Designing a minibinder against a Microbacterium SGNH/GDSL hydrolase

A histidine, set beside an arginine on a short stretch of helix, marked one edge of an otherwise loop-rich site on this target, an SGNH/GDSL hydrolase family protein from an unclassified Microbacterium. All structures and changes in binding described here were predicted by computation, and none was confirmed by measurement.

Target sequence: MASAVALTRPTEPPGCDDIRAYQERYGEVERLGSGSVPITVLGDSYSAGDTLDDRGTRWTDVLVEIAPDAHVILDAVPFTGYANRGACGPNSFVDRIDRAADGAQTLVLQGGLNDVFADADTLEVAVGEVFDAAAAADDVVVLGPLDVPGRDGESAVDGALEAAARAHGFTYVSALDWDLPLASDGVHPTRHGDRRYAELVRDVLLEHGVL

Starting 65-residue binder: MKTVKELLEIALEEVPGGSPSSITDYAWEELVDQVVENGIDVSWKELSEDFHKQAEEFMKEKKMI

A model of the two together, with the target as the first chain:
């Protein structure tokens, strides 16, 4: 019989104790895979995989499986974004970008869904600060948010990220049209959704010469 | 392939004492597995909407909501 805890994930954002427990268990940075091509990922719960029954099915783990030439340097904190400091702040992308971009070859910024609650000016400032610092990386790929039924406002965040990426000369990838299976919370992918997400990201990285 | 109702009945047995949301999540994951394993091309947004309507009706019928 499967554990009832393992079959359910709360739809509410994680609290500070949850974030602290996550960071105590996994650290600030994880290293995945063993390939020669380093890819740094700065991300949120999608990259962290904290809502999956089996964390090893997260897209960041799948990526190194399906693209074995890569390894991932992962800086992921659930419920964070460009401006969103998370439940146990300060853990926003603004707070973490210097660590993530330092010495990075390819930097993938995976976020924005947790910023749908920020007003436009706050988001613009935060994105500008993150992208200014991200320029320390050799190459920057910005992944926009999915369009998910559990949130509103993704289109505005997508537009802000695209405009800032264009202004900085970064690669922008809109994920608004990405159709993949989401968990019943209507926000986070299922394990199959994470595999599809990894395939889409791999294809982007191949198309843009990273892989 | 099992129907949505059949998957919900199975989930009710497999998640004993489970909440309506946990039973629904179990059945949804099983439906997604079936679609993927059988190579069925779907709109995931449309499938999810249809599934969750049926899950809500199922839970009302079982007097769990």
């Amino acid at each position: 019989m499967a554990s009832a805890v393992a079959l359910t994930r709360p739809t509410e954002p994680p609290g500070c104790d949850d974030i602290r427990a996550y960071q105590e268990r996994y650290g600030e940075v994880e290293r995945l895979g063993s390939g020669s091509v380093p890819i740094t990922v700065l991300g949120d719960s999608y990259s962290a995989g904290d809502t999956l029954d089996d964390r090893g099915t997260r897209w960041t783990d799948v990526l190194v499986e399906i693209a074995p030439d890569a390894h991932v340097i992962l800086d992921a904190v659930p419920f964070t974004g460009y401006a969103n400091r998370g439940a146990c702040g300060p853990n926003s992308f603004v707070d973490r970008i210097d660590r993530a971009a330092d010495g990075a070859q390819t930097l993938v910024l995976q976020g924005g869904l947790n910023d749908v609650f920020a007003d436009a000016d706050t988001l613009e400032v935060a994105v500008g600060e993150v992208f200014d610092a991200a320029a320390a990386a050799d190459d920057v790929v910005v992944l926009g948010p999915l369009d998910v039924p559990g949130r509103d406002g993704e289109s505005a965040v997508d537009g802000a990220l695209e405009a800032a990426a264009r202004a900085h000369g970064f690669t922008y990838v809109s994920a608004l049209d990405w159709d993949l299976p989401l968990a019943s919370d209507g926000v986070h992918p299922t394990r199959h959704g994470d595999r599809r997400y990894a395939e889409l990201v791999r294809d982007v990285l191949l198309e843009h010469g990273v892989l | 392939m099992k129907t949505v109702k059949e998957l919900l009945e199975i989930a009710l047995e497999e998640v004993p004492g489970g909440s309506p949301s946990s039973i629904t999540d179990y059945a949804w994951e099983e439906l997604v597995d079936q679609v993927v394993e059988n190579g069925i091309d779907v709109s995931w947004k449309e499938l999810s909407e249809d599934f969750h309507k049926q899950a809500e009706e199922f839970m009302k019928e079982k007097k769990m909501i």

A script chose the changes. Each candidate was built on the current lead, initially the starting binder, and compared with it. Changed residues always belong to the binder.

The first candidate combined Trp28Tyr and Trp44Glu. Trp28, in helix 2, had hydrogen-bonded to the backbone of target Leu182. Trp44, in helix 3, had lain against target Asp179, Leu180 and Pro181, with a backbone hydrogen bond to Asp179. The pair was predicted to reduce affinity sharply. No reliable pose emerged, plausibly because two large rings that held the target loop were replaced at once.

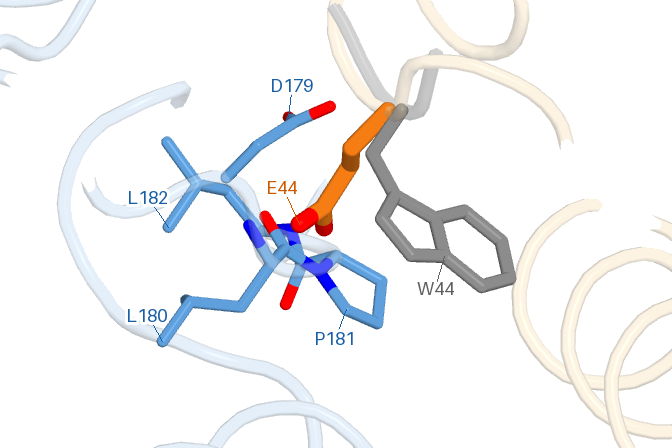
Trp44Glu, overlaid on the earlier pose, near target residues Asp179 to Leu182, with the old side chain gray, the new one orange and target residues blue. Here and below, any dashes link polar atoms that lie close in one sampled model; some don't hold up in repeat predictions, and the text doesn't count them.

Next came Asp33Phe and Lys45Ala. Asp33, in helix 2, had formed a salt bridge with target Arg191 and a hydrogen bond with His192, while Lys45, in helix 3, had paired with target Asp147 and bonded to its backbone. Predicted affinity decreased. Phe33 only rested against His192 and Ala45 grazed Asp179, so the loss of both charge pairs was a likely cause.

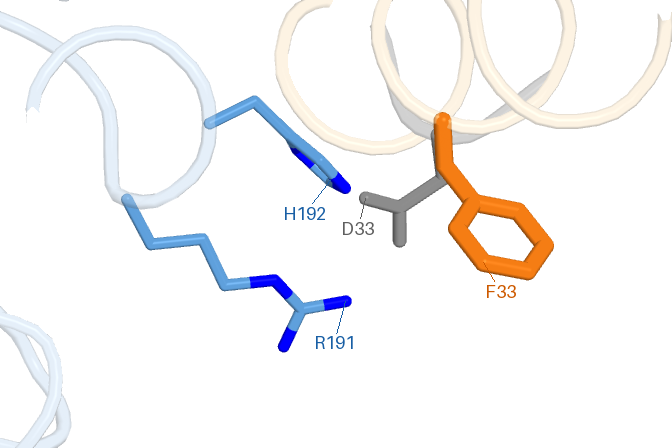
Asp33Phe beside target Arg191 and His192.

Asp25Ser and Trp28Tyr changed two helix 2 residues that had hydrogen-bonded to target Ser184 and the Leu182 backbone, respectively. The computed verdict was a loss. Ser25 just brushed target Arg9 and Ser184, and Tyr28 leaned on Ala183. Both hydrogen bonds were gone, and tyrosine probably could not place a donor where the indole nitrogen had been.

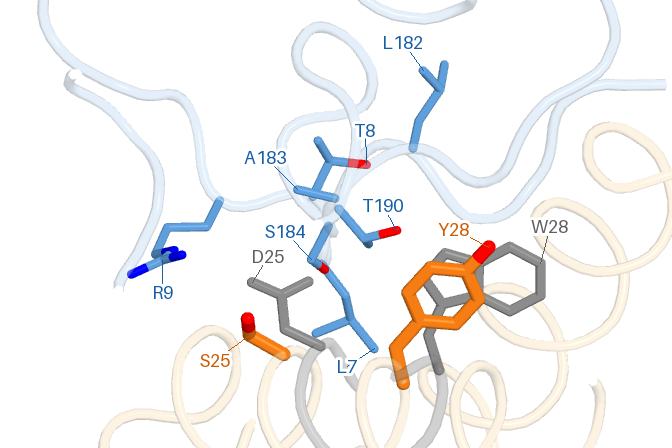
Trp28Tyr and Asp25Ser near target Arg9, Leu182, Ala183 and Ser184.

Asp33Gln and Lys45Pro again replaced the partners of target Arg191, His192 and Asp147. Their modelled effect was to reduce binding greatly. Gln33 hydrogen-bonded to Arg191 and His192 but offered no charge, and Pro45 hardly reached Asp179. Proline, lacking an amide hydrogen, may also have disturbed the helix next to Trp44.

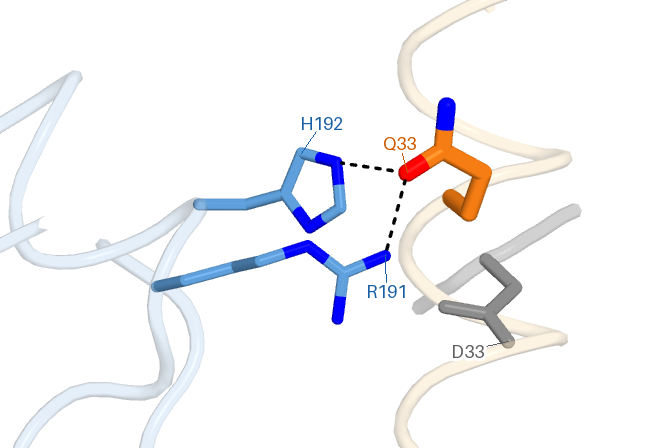
Asp33Gln beside target Arg191 and His192.

Glu14Pro altered a helix 1 residue with no lasting target contact, and Asp25Phe replaced the partner of target Ser184. This binder was predicted to underperform the current lead badly. It could not be placed with confidence. Proline may have bent the helix, or the phenyl ring may have crowded the interface.

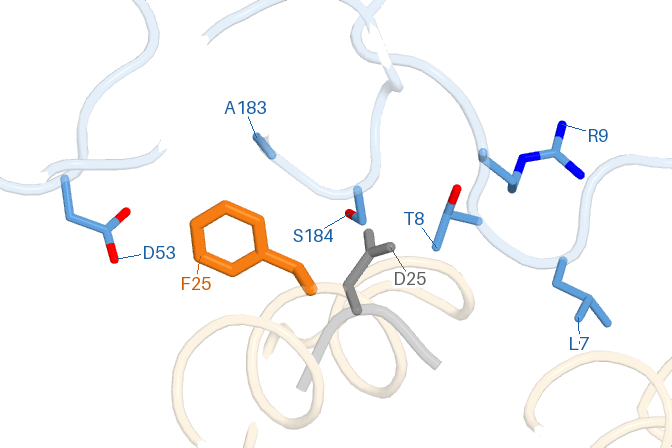
Asp25Phe near target Arg9, Ala183 and Ser184.

Asp25Ile was then paired with Val36Phe, in helix 2, where valine had rested on target His192. The combination was predicted to reduce affinity severely. Again there was no dependable pose, and extra bulk at either position could have kept the helix from seating.

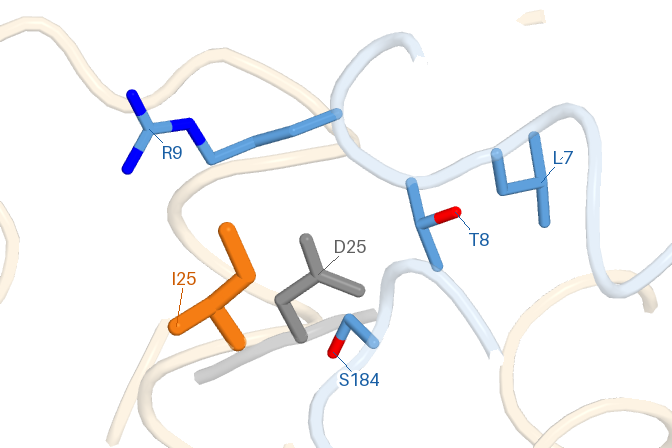
Asp25Ile near target Leu7, Thr8, Arg9 and Ser184.

Glu14Ile and Val15Asn changed residues in helix 1 and the following loop, neither in steady contact with the target. Predicted affinity was roughly maintained, and the current lead stayed. The new residues made no steady contacts either. The salt bridge from binder Lys45 to target Asp147 and the hydrogen bond from binder His52 to target Ser184 disappeared, suggesting that neither was essential.

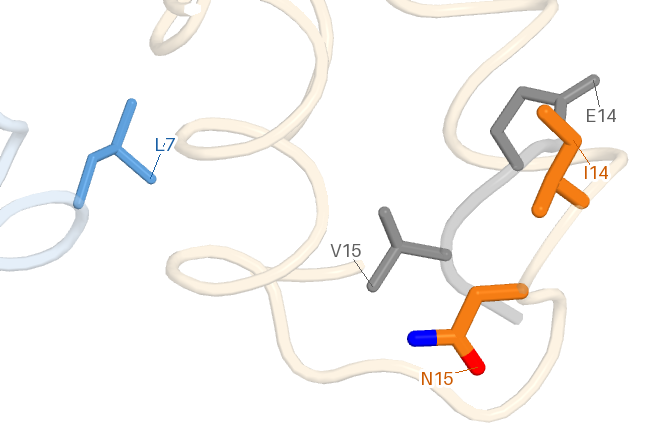
Val15Asn and Glu14Ile with target Leu7.

Pro16Leu changed a loop residue with no regular target contact, and Val32Ile a helix 2 residue that had sat against target Pro181 and His192. The computed verdict was a gain, and this candidate became the current lead. Ile32 also reached target Thr190, while binder Ser21 and His52 gained contacts with target Arg9 and Leu7, respectively. The extra methyl group may have filled the patch better, although Leu16, still off the interface, could have helped through the fold.

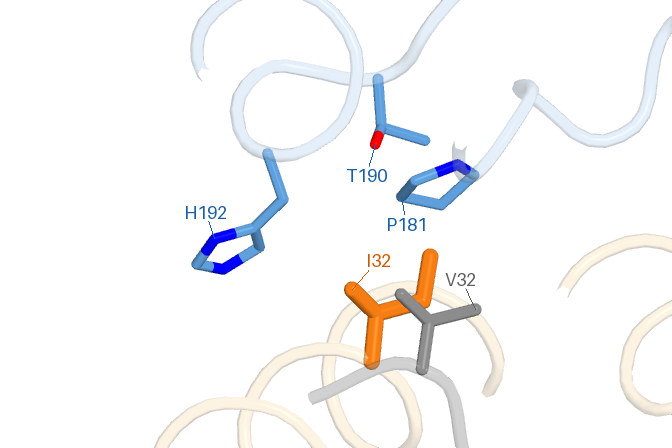
Val32Ile among target Pro181, Thr190 and His192.

Trp44Tyr replaced the ring lying along target Asp179 to Pro181, and Glu49Lys a helix 3 residue that had grazed target Ala4 and Leu7. Their modelled effect was to weaken binding greatly. Tyr44 kept the same partners and Lys49 had none, while the new Ser21 and His52 contacts vanished. The smaller ring may have covered the loop less well, but the contacts did not explain so large a drop.

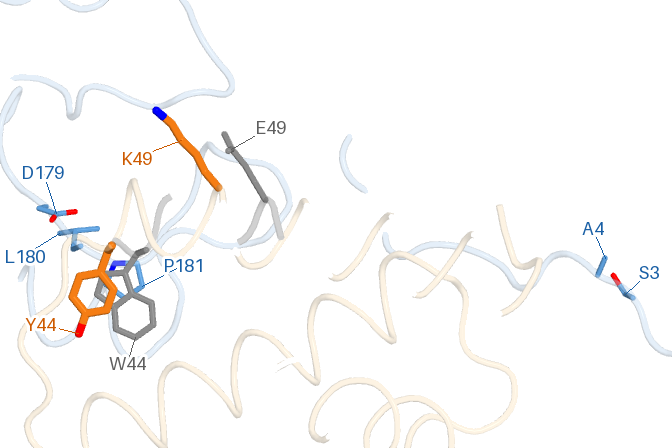
Trp44Tyr and Glu49Lys with target Ser3, Ala4 and Asp179 to Pro181.

Glu49Asp and Glu56Val both fell in helix 3, where Glu49 had skimmed target Ala4 and Leu7 and Glu56 had lain against Leu7. This binder was predicted to underperform the current lead. Asp49 had no steady contact, Val56 met target Ser3, Ala4 and Leu7, and the pose moved. Binder Ser21 and Thr24 reached Leu7, but His52 lost both Leu7 and its Ser184 bond, perhaps outweighing the new packing.

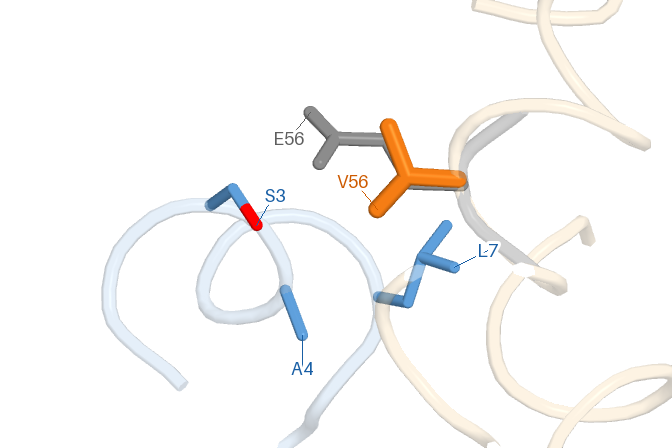
Glu56Val near target Ser3, Ala4 and Leu7, with the old binder overlaid on the new pose.

Val36Thr changed the residue resting on target His192, and Ser43Ala a loop residue at the fringe of target Asp179. They were predicted to reduce affinity sharply. No trustworthy pose was found. Threonine may have been too polar for this contact, or Ser43 may have helped start helix 3 and position Trp44.

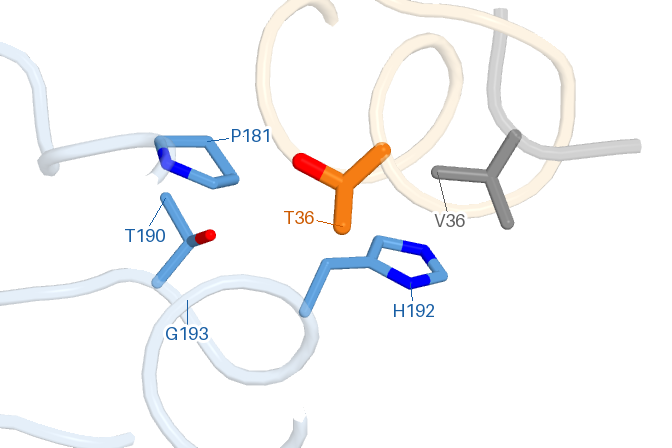
Val36Thr, overlaid on the earlier pose, near target Pro181, Thr190 and His192.

Asp25Tyr replaced the hydrogen-bonding partner of target Ser184, and Ile32Val shortened the residue touching Pro181, Thr190 and His192. Predicted affinity decreased. Tyr25 lay against Ser184, Val32 no longer reached Thr190, and the binder shifted, losing the Ser21 contact with Arg9 and the His52 contacts with Leu7 and Ser184. Added bulk at 25 and reduced bulk at 32 could each have contributed.

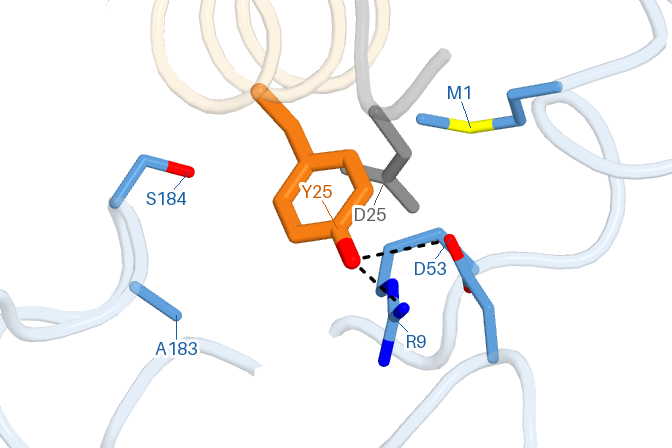
Asp25Tyr near target Arg9, Ala183 and Ser184.

Asp33Glu lengthened the partner of target Arg191 and His192, and Lys45Gln replaced a residue whose backbone by then bonded to target Asp179. The computed verdict was a heavy loss. Those bonds all survived, but the pose moved, separating binder Ser21 from Arg9 and His52 from Leu7. The longer acid may have displaced the helix, or the lysine's charge may have mattered near this acidic loop.

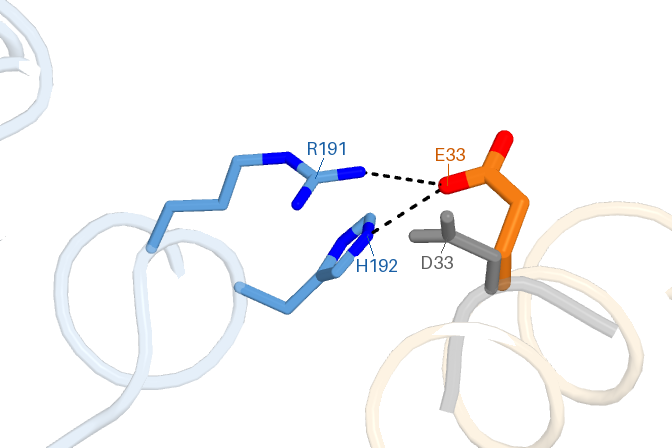
Asp33Glu beside target Arg191 and His192.

Glu49Lys, at the position that had grazed target Ala4 and Leu7, returned with His52Phe. His52, in helix 3, had touched target Leu7 and Thr8 and hydrogen-bonded to Ser184. The modelled effect was to improve binding, making this the current lead. Phe52 settled against Ser184, while Lys49 made no steady contact. In the shifted pose, binder Ser21 and Met59 met Leu7 and Asp25 met Arg9. A nonpolar ring may have suited this region better, though neither change was tested alone.

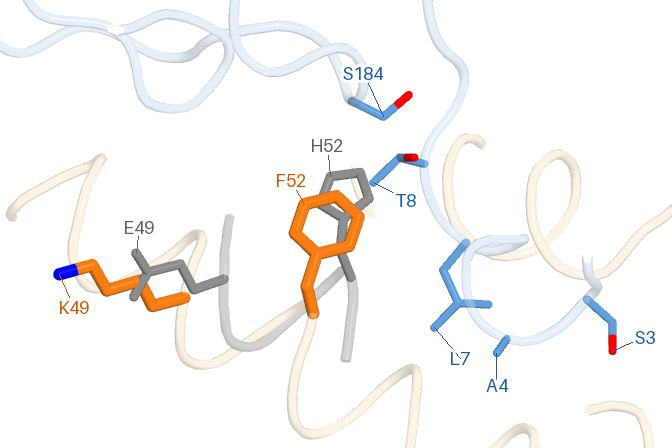
His52Phe and Glu49Lys near target Ala4, Leu7, Thr8 and Ser184.

Ser22Ala and Asp25Ala both fell in helix 2. Ser22 had brushed target Arg9, and Asp25 now had a salt bridge with Arg9 as well as its Ser184 hydrogen bond. This binder was predicted to outbind the current lead, and replaced it. Ala22 still brushed Arg9 and Ala25 packed against it. Binder Phe52 reached target Leu7, and Lys45 bonded to the backbone of target Leu176. Small, helix-favoring side chains may have allowed a closer fit that outweighed the lost polar bonds.

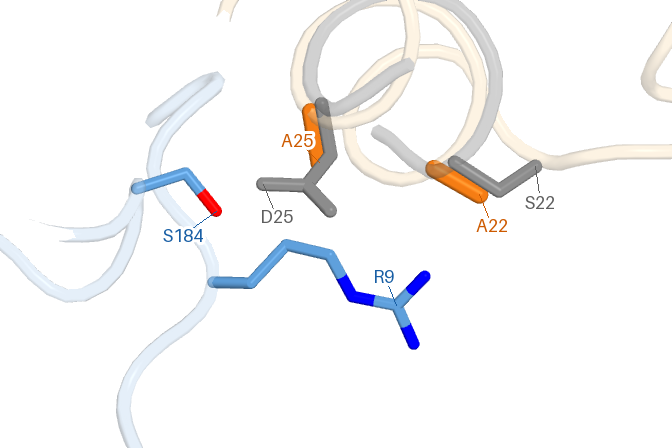
Asp25Ala and Ser22Ala near target Arg9 and Ser184.

Ala25Glu and Met59Asp put acids where alanine had touched target Arg9 and methionine, in helix 3, had touched Leu7. They were predicted to reduce affinity greatly. Glu25 only skimmed Ser184, Asp59 made no steady contact, and the pose moved, parting binder Thr24 from Leu7 and Trp28 from Ser184. Carboxylates probably fitted poorly into the close packing around Leu7 and Arg9.

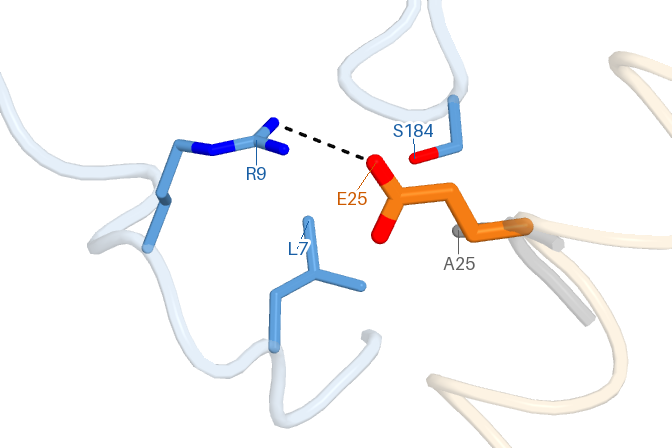
Ala25Glu near target Leu7, Arg9 and Ser184.

The best design overall carried Pro16Leu, Ser22Ala, Asp25Ala, Val32Ile, Glu49Lys and His52Phe. It was predicted to bind far better than the starting binder, with a confidently modelled interface.

Final sequence: MKTVKELLEIALEEVLGGSPSAITAYAWEELIDQVVENGIDVSWKELSKDFFKQAEEFMKEKKMI

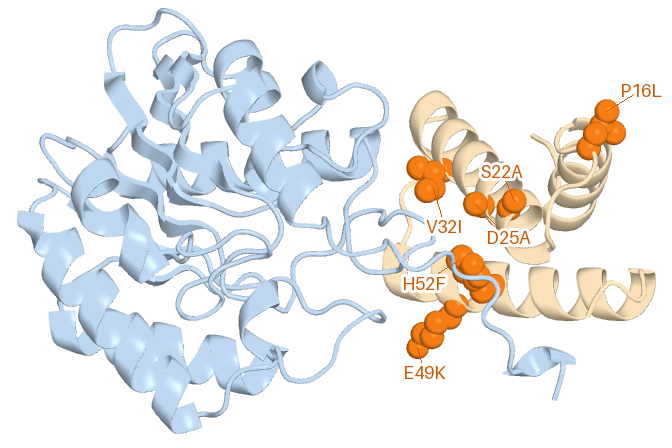
The whole final complex, with the target pale blue, the binder pale orange and side chains that differ from the start as orange spheres.

The predictions favored tryptophans at binder positions 28 and 44, the first bonding to the backbone of target Leu182 and the second covering Asp179 to Pro181. They favored a short acid, Asp33, facing target Arg191 and His192, with aliphatic Ile32 and Val36 against His192 and Lys45 retained beside Leu176 and Asp179. Around target Leu7, Arg9 and Ser184 they favored close packing by a small Ala25 and nonpolar Phe52 and Met59, supported by binder Ser21 and Thr24, with Glu56 bonding to target Ser3.

The models argued against bulky residues at 25, smaller substitutes for the tryptophans, replacing Asp33 and Lys45, phenylalanine or threonine at 36, an acid at 59 and prolines within helices. Since every candidate carried two changes, these preferences were inferences from pairs.